Fitting a helical minibinder to the aromatic face of a Pseudomonas DUF1566 domain

This site posed a problem of mixed chemistry. On the target, a DUF1566 domain-containing protein from Pseudomonas, strands and loops displayed tryptophans and tyrosines among charged and polar groups. A binder had to cover the rings while finding partners for the polar atoms it buried. All structures and outcomes here came from computed models of the interface, and none was measured.

Target sequence: MNAQAQGNPLLVAPEIGQVWIGQGGIYLGLRQYPEGLCHLIAAAEDLSGRYAYGDYGKKVEAVSRTDGRANTEILLAREGKHPAAIAAAKLECEGHQDFYLPSIGELHHAWQFAPESFATNWWYWSSSQSSANHAYILDFAGGWLYGYGKYNERLVRPVRRFLQ

Starting binder, 82 residues: ESPEEAVLNYADKYFRLMNKEDMEAYQRKFYAILHRIRKSGNKILAGTASEEDYEEFIRALRDLVALLKEIKRVGDAYAAAQ

Here is the predicted structure of the unmutated complex.
Amino acid sequence: MNAQAQGNPLLVAPEIGQVWIGQGGIYLGLRQYPEGLCHLIAAAEDLSGRYAYGDYGKKVEAVSRTDGRANTEILLAREGKHPAAIAAAKLECEGHQDFYLPSIGELHHAWQFAPESFATNWWYWSSSQSSANHAYILDFAGGWLYGYGKYNERLVRPVRRFLQ
Amino acid sequence: ESPEEAVLNYADKYFRLMNKEDMEAYQRKFYAILHRIRKSGNKILAGTASEEDYEEFIRALRDLVALLKEIKRVGDAYAAAQ
């Protein structure tokens, strides 16, 4: 890297919990992933409306508690069966199209480090399946996770990540 | 099937019969009771529970049974109206 390529202010992370202008939302901090240490970004607002996880009663392979991108890819491959994952993946913001439905671990991370922008009066879908009938939600009032029936409509806050 | 999953499946059977407003209202009550069971139960499992925690655990279990009966009654009424 030459000296003239350094110093893009849009690549300098803000404080955790602040909007990272140019990166699609609120900075949640660093998190370890299979590809390496990544910055995690939550969309600045919930998607309008509520969405079902989808396909109640059908066991799917979206079982990672830590990697919502991998889970979301699995859910999207099932052609319209998973409205929450579809809605998250459709988000385009500040030129980024790599948003996904967060895993339960990524939602819990958001609660630990930057809970203030999230609603506490209703629940957020994770991409993480717990059984054929249920997927995990996070309740931001206390960082609690529960299995909810996949037919329920809940809030969606897409996230994205990229290598440090 | 774990006991927790069995309870969730039982309740879901009836929740799915209800309109959205009733379903969500009963779900809030149901998950609030599950939280009380988890909270007191975790203290029991950790060996830090007081006598009051044991009593709350039992109360929450009794409240769950009562709510499941009500959830069934309401769900059955919706099914009968279809």

The starting binder met the target with two helices. Helix 1 lay against target N133, H134 and Y151, while helix 2 ran past target W122 and W123 and along the strand from W144 to Y148. Each trial made substitutions in the baseline, meaning the best binder up to that point.

In trial 1, Q27P/R73E was predicted to come out behind the baseline. Binder Q27, in helix 2, had hydrogen bonded to target N152 and R154, whereas proline only rested against target Y148. Binder E24 also lost its salt bridge to target R50. Position 73, in helix 3, had no steady target contact in either form. That made proline the likelier cause, although the pair was not separated.

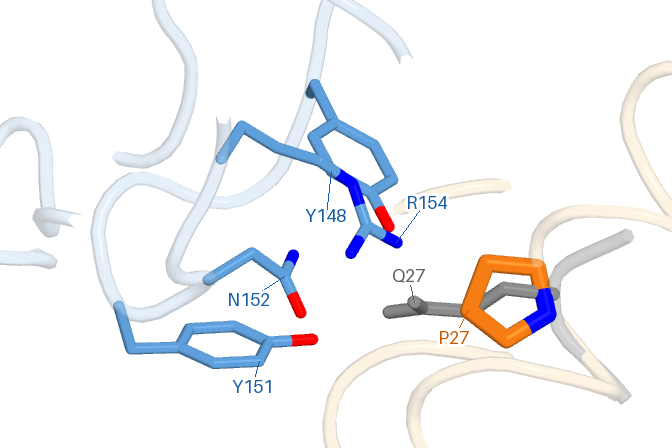
Q27P near target Y148, Y151, N152 and R154, with the old side chain gray, the new one orange and target residues blue. Dashes in these pictures mark polar contacts in a single prediction; the text follows the consensus of the predictions, so the two can differ.

In trial 2, the sequence containing R38W bound more loosely in the model. The helix 2 arginine had lain against target Y146 and hydrogen bonded to the backbone of target L145. Tryptophan kept no steady contact, even with aromatic neighbours available. A flexible chain with a polar tip apparently suited this strand better than a rigid ring.

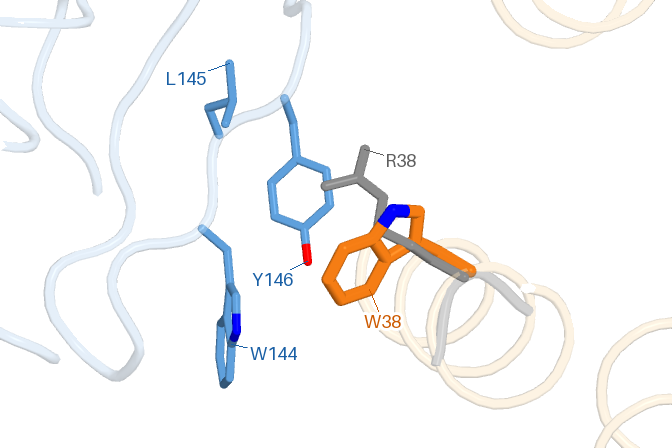
R38W beside target W144, L145 and Y146.

In trial 3, the predicted grip of the M23R/R28F variant tightened, and it became the baseline. Both changes were in helix 2. Position 23 only grazed target Y151 and N152 before and after, while F28 gave up arginine's contacts with target W122, W123 and the N121 backbone. Elsewhere, binder E24 gained a salt bridge to target R154, and binder Q27 exchanged its bond to R154 for contact with target Y148. That rearrangement may have helped, but the substituted residues' own contacts did not explain the gain.

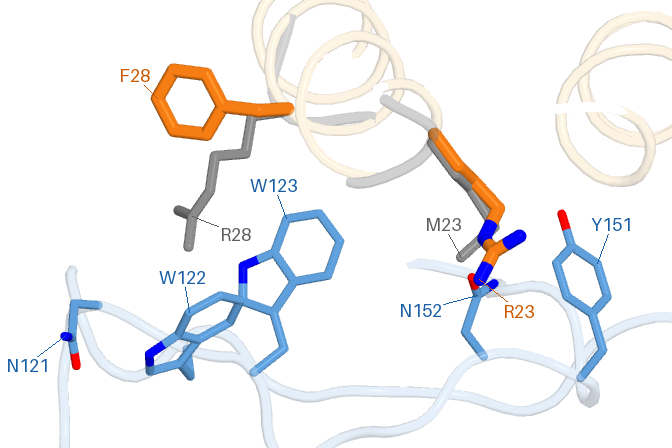
R28F and M23R with target N121, W122, W123, Y151 and N152.

In trial 4, E24R was expected to finish behind the baseline. The helix 2 glutamate had formed salt bridges with target R50 and R154, and arginine replaced these with packing on target W122. Bringing a positive charge toward two arginines probably added to the cost.

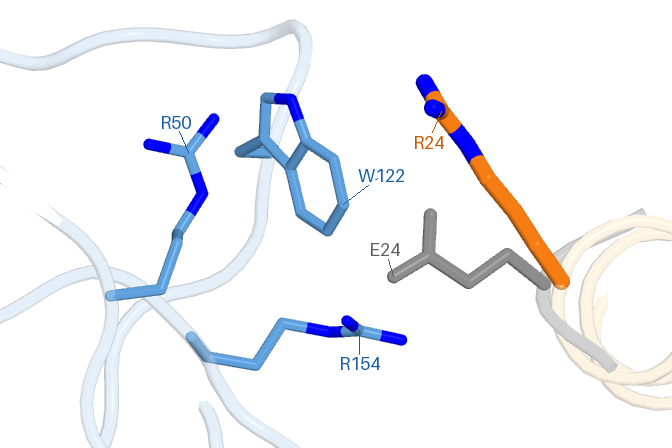
E24R among target R50, W122 and R154.

In trial 5, the sequence containing L8E/R23Y was predicted to bind far more loosely. Binder L8, in helix 1, had packed on target H134, and binder R23 had brushed target Y151 and N152. The variant could not be placed reliably on the target, so its contacts were unknown. Burying a charge in place of leucine was a plausible cause, but the tyrosine could also have contributed.

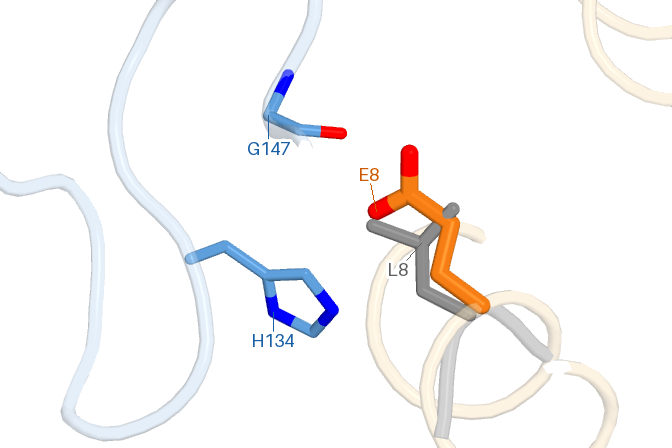
L8E near target H134 and G147, with the variant laid onto the earlier design's pose.

In trial 6, the modelled grip of the K20Y variant tightened. In the baseline, this helix 2 lysine sat close to the like charge of target R50. Tyrosine hydrogen bonded to that arginine instead, which suggested that a repulsion had been traded for an attraction. K20Y was carried forward.

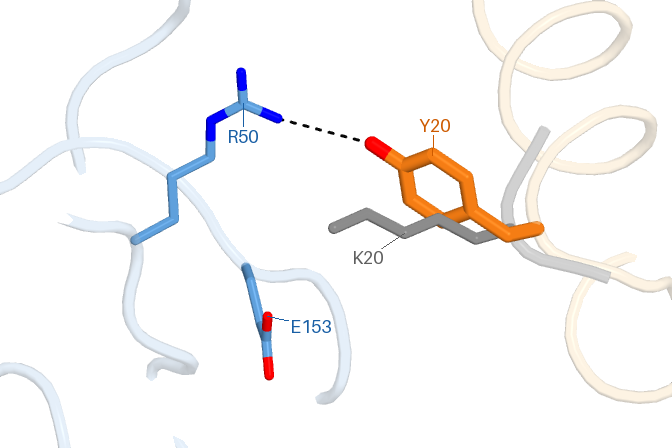
K20Y near target R50 and E153.

In trial 7, L8P came out far behind the baseline in the prediction. Leucine had nestled against target H134 and G147, but proline scarcely reached H134. Binder Q27 and Y31 also lost contacts with target Y148 and W123, respectively. Proline lacks the backbone NH that a helix uses for hydrogen bonding, so it may have distorted helix 1 as well as removing nonpolar bulk.

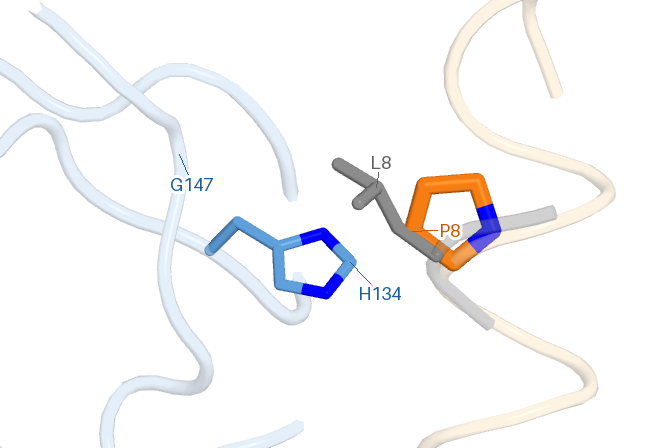
L8P beside target H134 and G147.

In trial 8, the sequence containing R23Q was computed to bind more loosely. By now binder R23 was packing on target Y151, and the shorter glutamine only skimmed Y151 and N152. Arginine's reach and flat, charged end probably made it the better partner for a tyrosine ring.

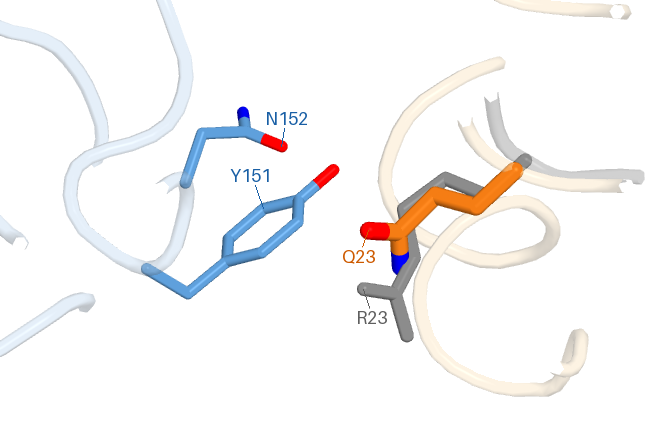
R23Q next to target Y151 and N152.

In trial 9, the predicted grip of the E24V variant loosened sharply. Valine touched target W122 but gave up the salt bridge to target R154. Binder Q27 bonded to R154 instead and let go of target Y148 and Y151. Valine's branching near the backbone also suits helices poorly, so the lost charge may have been only part of the cost.

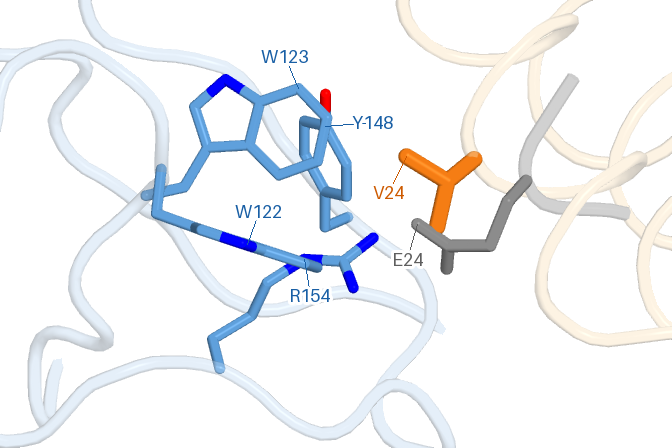
E24V with target W122, W123, Y148 and R154.

In trial 10, E5Q/E24T was predicted to fall far behind the baseline. In helix 1, Q5 hydrogen bonded to target H134, where glutamate had bonded to target S131. T24 lost the salt bridge and hardly touched target W122 or R154. Threonine branches as valine does, so position 24 could have accounted for the drop, though E5Q was never tried alone.

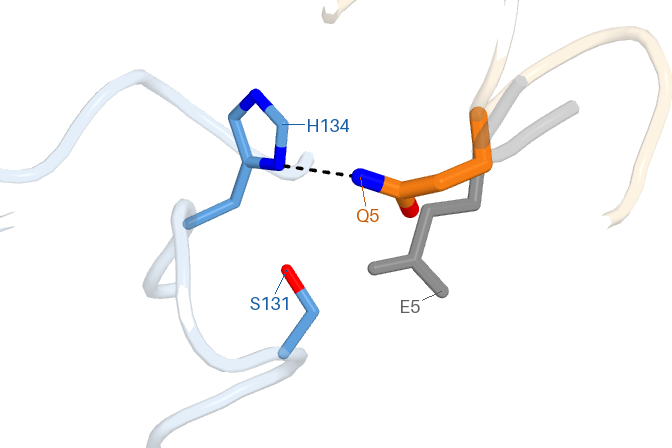
E5Q near target S131 and H134.

In trial 11, the sequence containing N9Q bound far more loosely in the model. The helix 1 asparagine had hydrogen bonded to target N133. Glutamine offered the same amide one carbon further out, yet made only glancing contact with target S131, N133 and H134, and binder L8 slipped off H134. This spot seemed to demand a precise side-chain length.

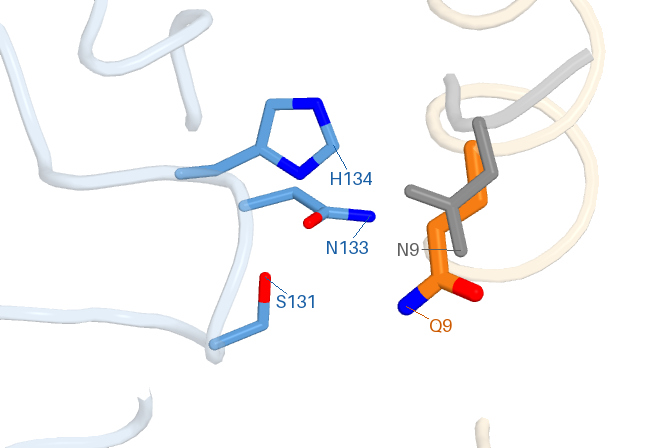
N9Q beside target S131, N133 and H134.

In trial 12, the computed grip of the Y31H variant tightened, making it the new baseline. This helix 2 tyrosine had packed on target W123, Y146 and Y148 and bonded to the backbone of target G147. Histidine kept the packing and hydrogen bonded to target D139 and Y148 instead. A smaller ring bearing nitrogens seemed well matched to an aromatic pocket containing an acid. Binder L8 also reached target Y148, binder N9 bonded to target H134, and binder E24 switched from target R154 to R50.

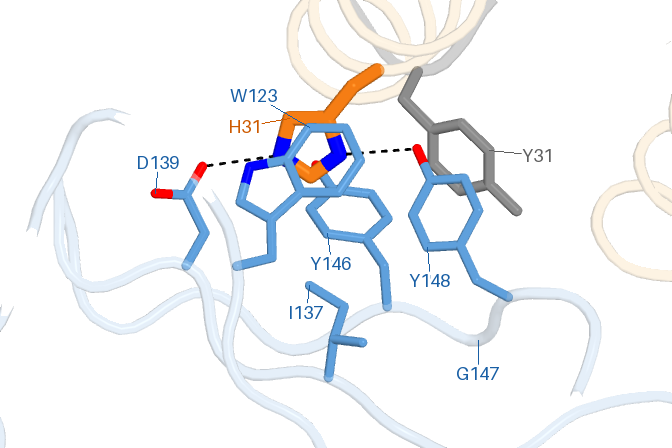
Y31H among target W123, I137, D139, Y146, G147 and Y148.

In trial 13, E24W/L34V was predicted to finish about level with the baseline and was not kept. Tryptophan lost the salt bridge to target R50 but spread across target W122 and W123. Further along helix 2, valine packed on target Y146 as leucine had. Broad ring contact may have made up for the missing charge, although opposing effects of the two substitutions could not be excluded.

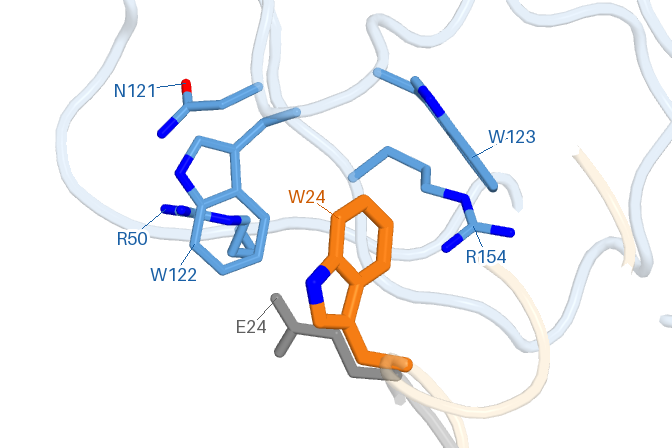
E24W with target R50, N121, W122, W123 and R154.

In trial 14, the sequence containing F28R/F30Y was predicted to bind more tightly, and both substitutions were kept. Binder F28 had by then settled against target W122. The restored arginine kept that contact and regained the bond to the target N121 backbone, despite lying near the like charge of target R50. Position 30, also in helix 2, packed on target Y148 with either ring. The backbone bond was a plausible benefit, but neither change was tested alone.

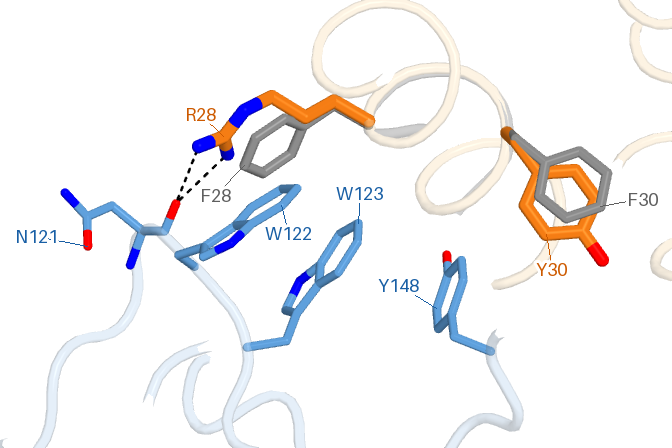
F28R and F30Y near target N121, W122, W123 and Y148.

In trial 15, the modelled grip of the E4F/H31F variant loosened. In helix 1, E4 had only grazed target Y146, and F4 found no lasting contact. F31 packed on target W123, Y146 and Y148 but could not make histidine's hydrogen bonds to target D139 and Y148. Their loss was the more visible explanation, though E4F may have shared in the result.

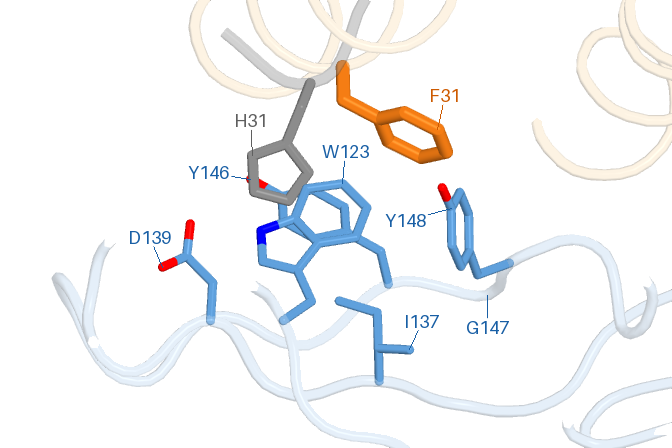
H31F among target W123, I137, D139, Y146, G147 and Y148.

In trial 16, F15L/Q27S was expected to come out behind the baseline. Position 15, in helix 1, stayed at the fringe of target Y151. Serine at 27 still touched target W123 but lost glutamine's packing on target Y148 and its bonds to target N152 and R154. It was probably too short to span them, with the caveat that F15L came along too.

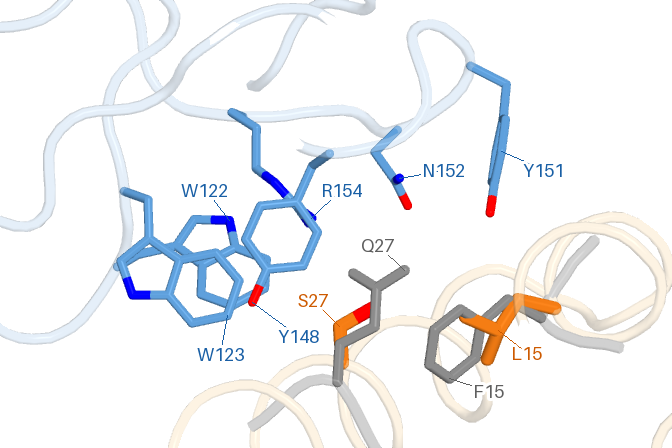
Q27S and F15L with target W122, W123, Y148, Y151, N152 and R154.

In trial 17, the sequence containing H31I was computed to bind far more loosely. Isoleucine packed on target W123, Y146 and Y148, but the hydrogen bonds to target D139 and Y148 disappeared, and binder L8 and Y30 both came off Y148. Taken with the tyrosine and phenylalanine results, this suggested that nonpolar filling alone did not satisfy the pocket.

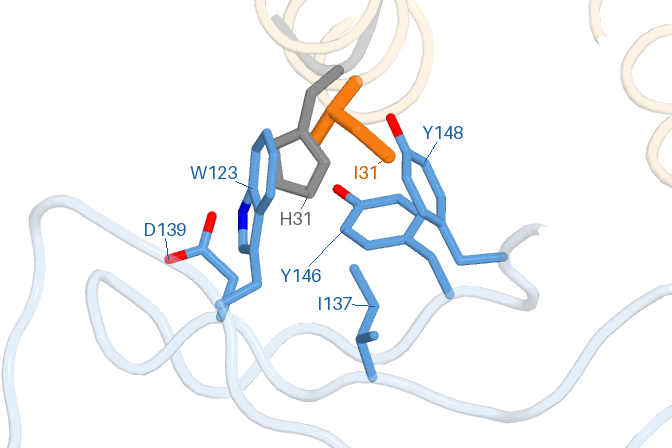
H31I among target W123, I137, D139, Y146 and Y148.

In trial 18, the predicted grip of the Q27P variant loosened greatly. Proline lost the hydrogen bonds to target N152 and R154 and kept only faint contact with target W123 and Y148. Binder R38 also parted from target W144. Made alone this time, the substitution supported the reading of trial 1, and it probably disturbed helix 2 as well as removing a useful amide.

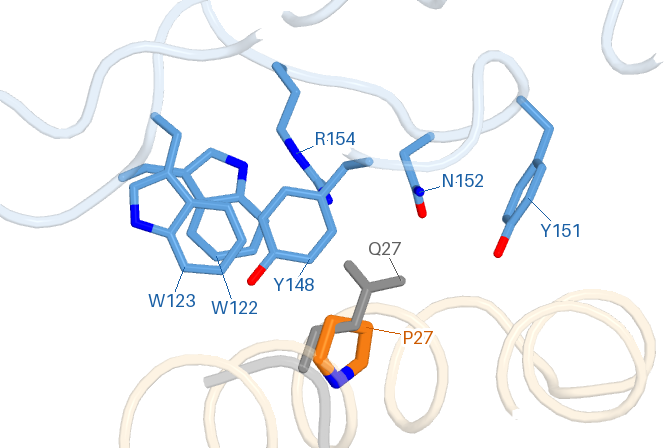
Q27P with target W122, W123, Y148, Y151, N152 and R154.

The best design overall was the one from trial 14. It carried K20Y/M23R/F30Y/Y31H, with position 28 back at its original arginine. It was predicted to bind far better than the starting design, and its interface was modelled with confidence.

Final binder: ESPEEAVLNYADKYFRLMNYEDREAYQRKYHAILHRIRKSGNKILAGTASEEDYEEFIRALRDLVALLKEIKRVGDAYAAAQ

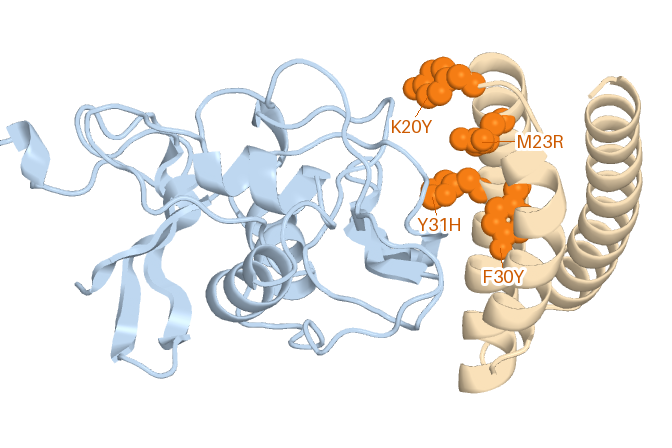
The whole final complex, with the target pale blue, the binder pale orange and side chains that differ from the start as orange spheres.

For this target, the predictions favored side chains that could both lie against rings and make polar contacts. On helix 2, that meant histidine at 31 facing target D139, glutamine at 27 reaching target N152 and R154, arginine at 23 on target Y151, and arginine at 38 along target W144 to Y146. Position 24 was best left as glutamate near the target's arginines, with tryptophan a possible alternative. Tyrosine was preferred to lysine at 20, although its bond to target R50 was not among the final contacts. R28 and Y30 were supported only as a pair. On helix 1, the models favored leucine at 8 against target H134 and asparagine at 9 against target N133. Binder D12, R16 and H35 also contributed contacts but were never varied.

The predictions argued against proline at 8 or 27, lengthening the amide at 9, arginine or small branched residues at 24, purely nonpolar side chains at 31, and tryptophan at 38.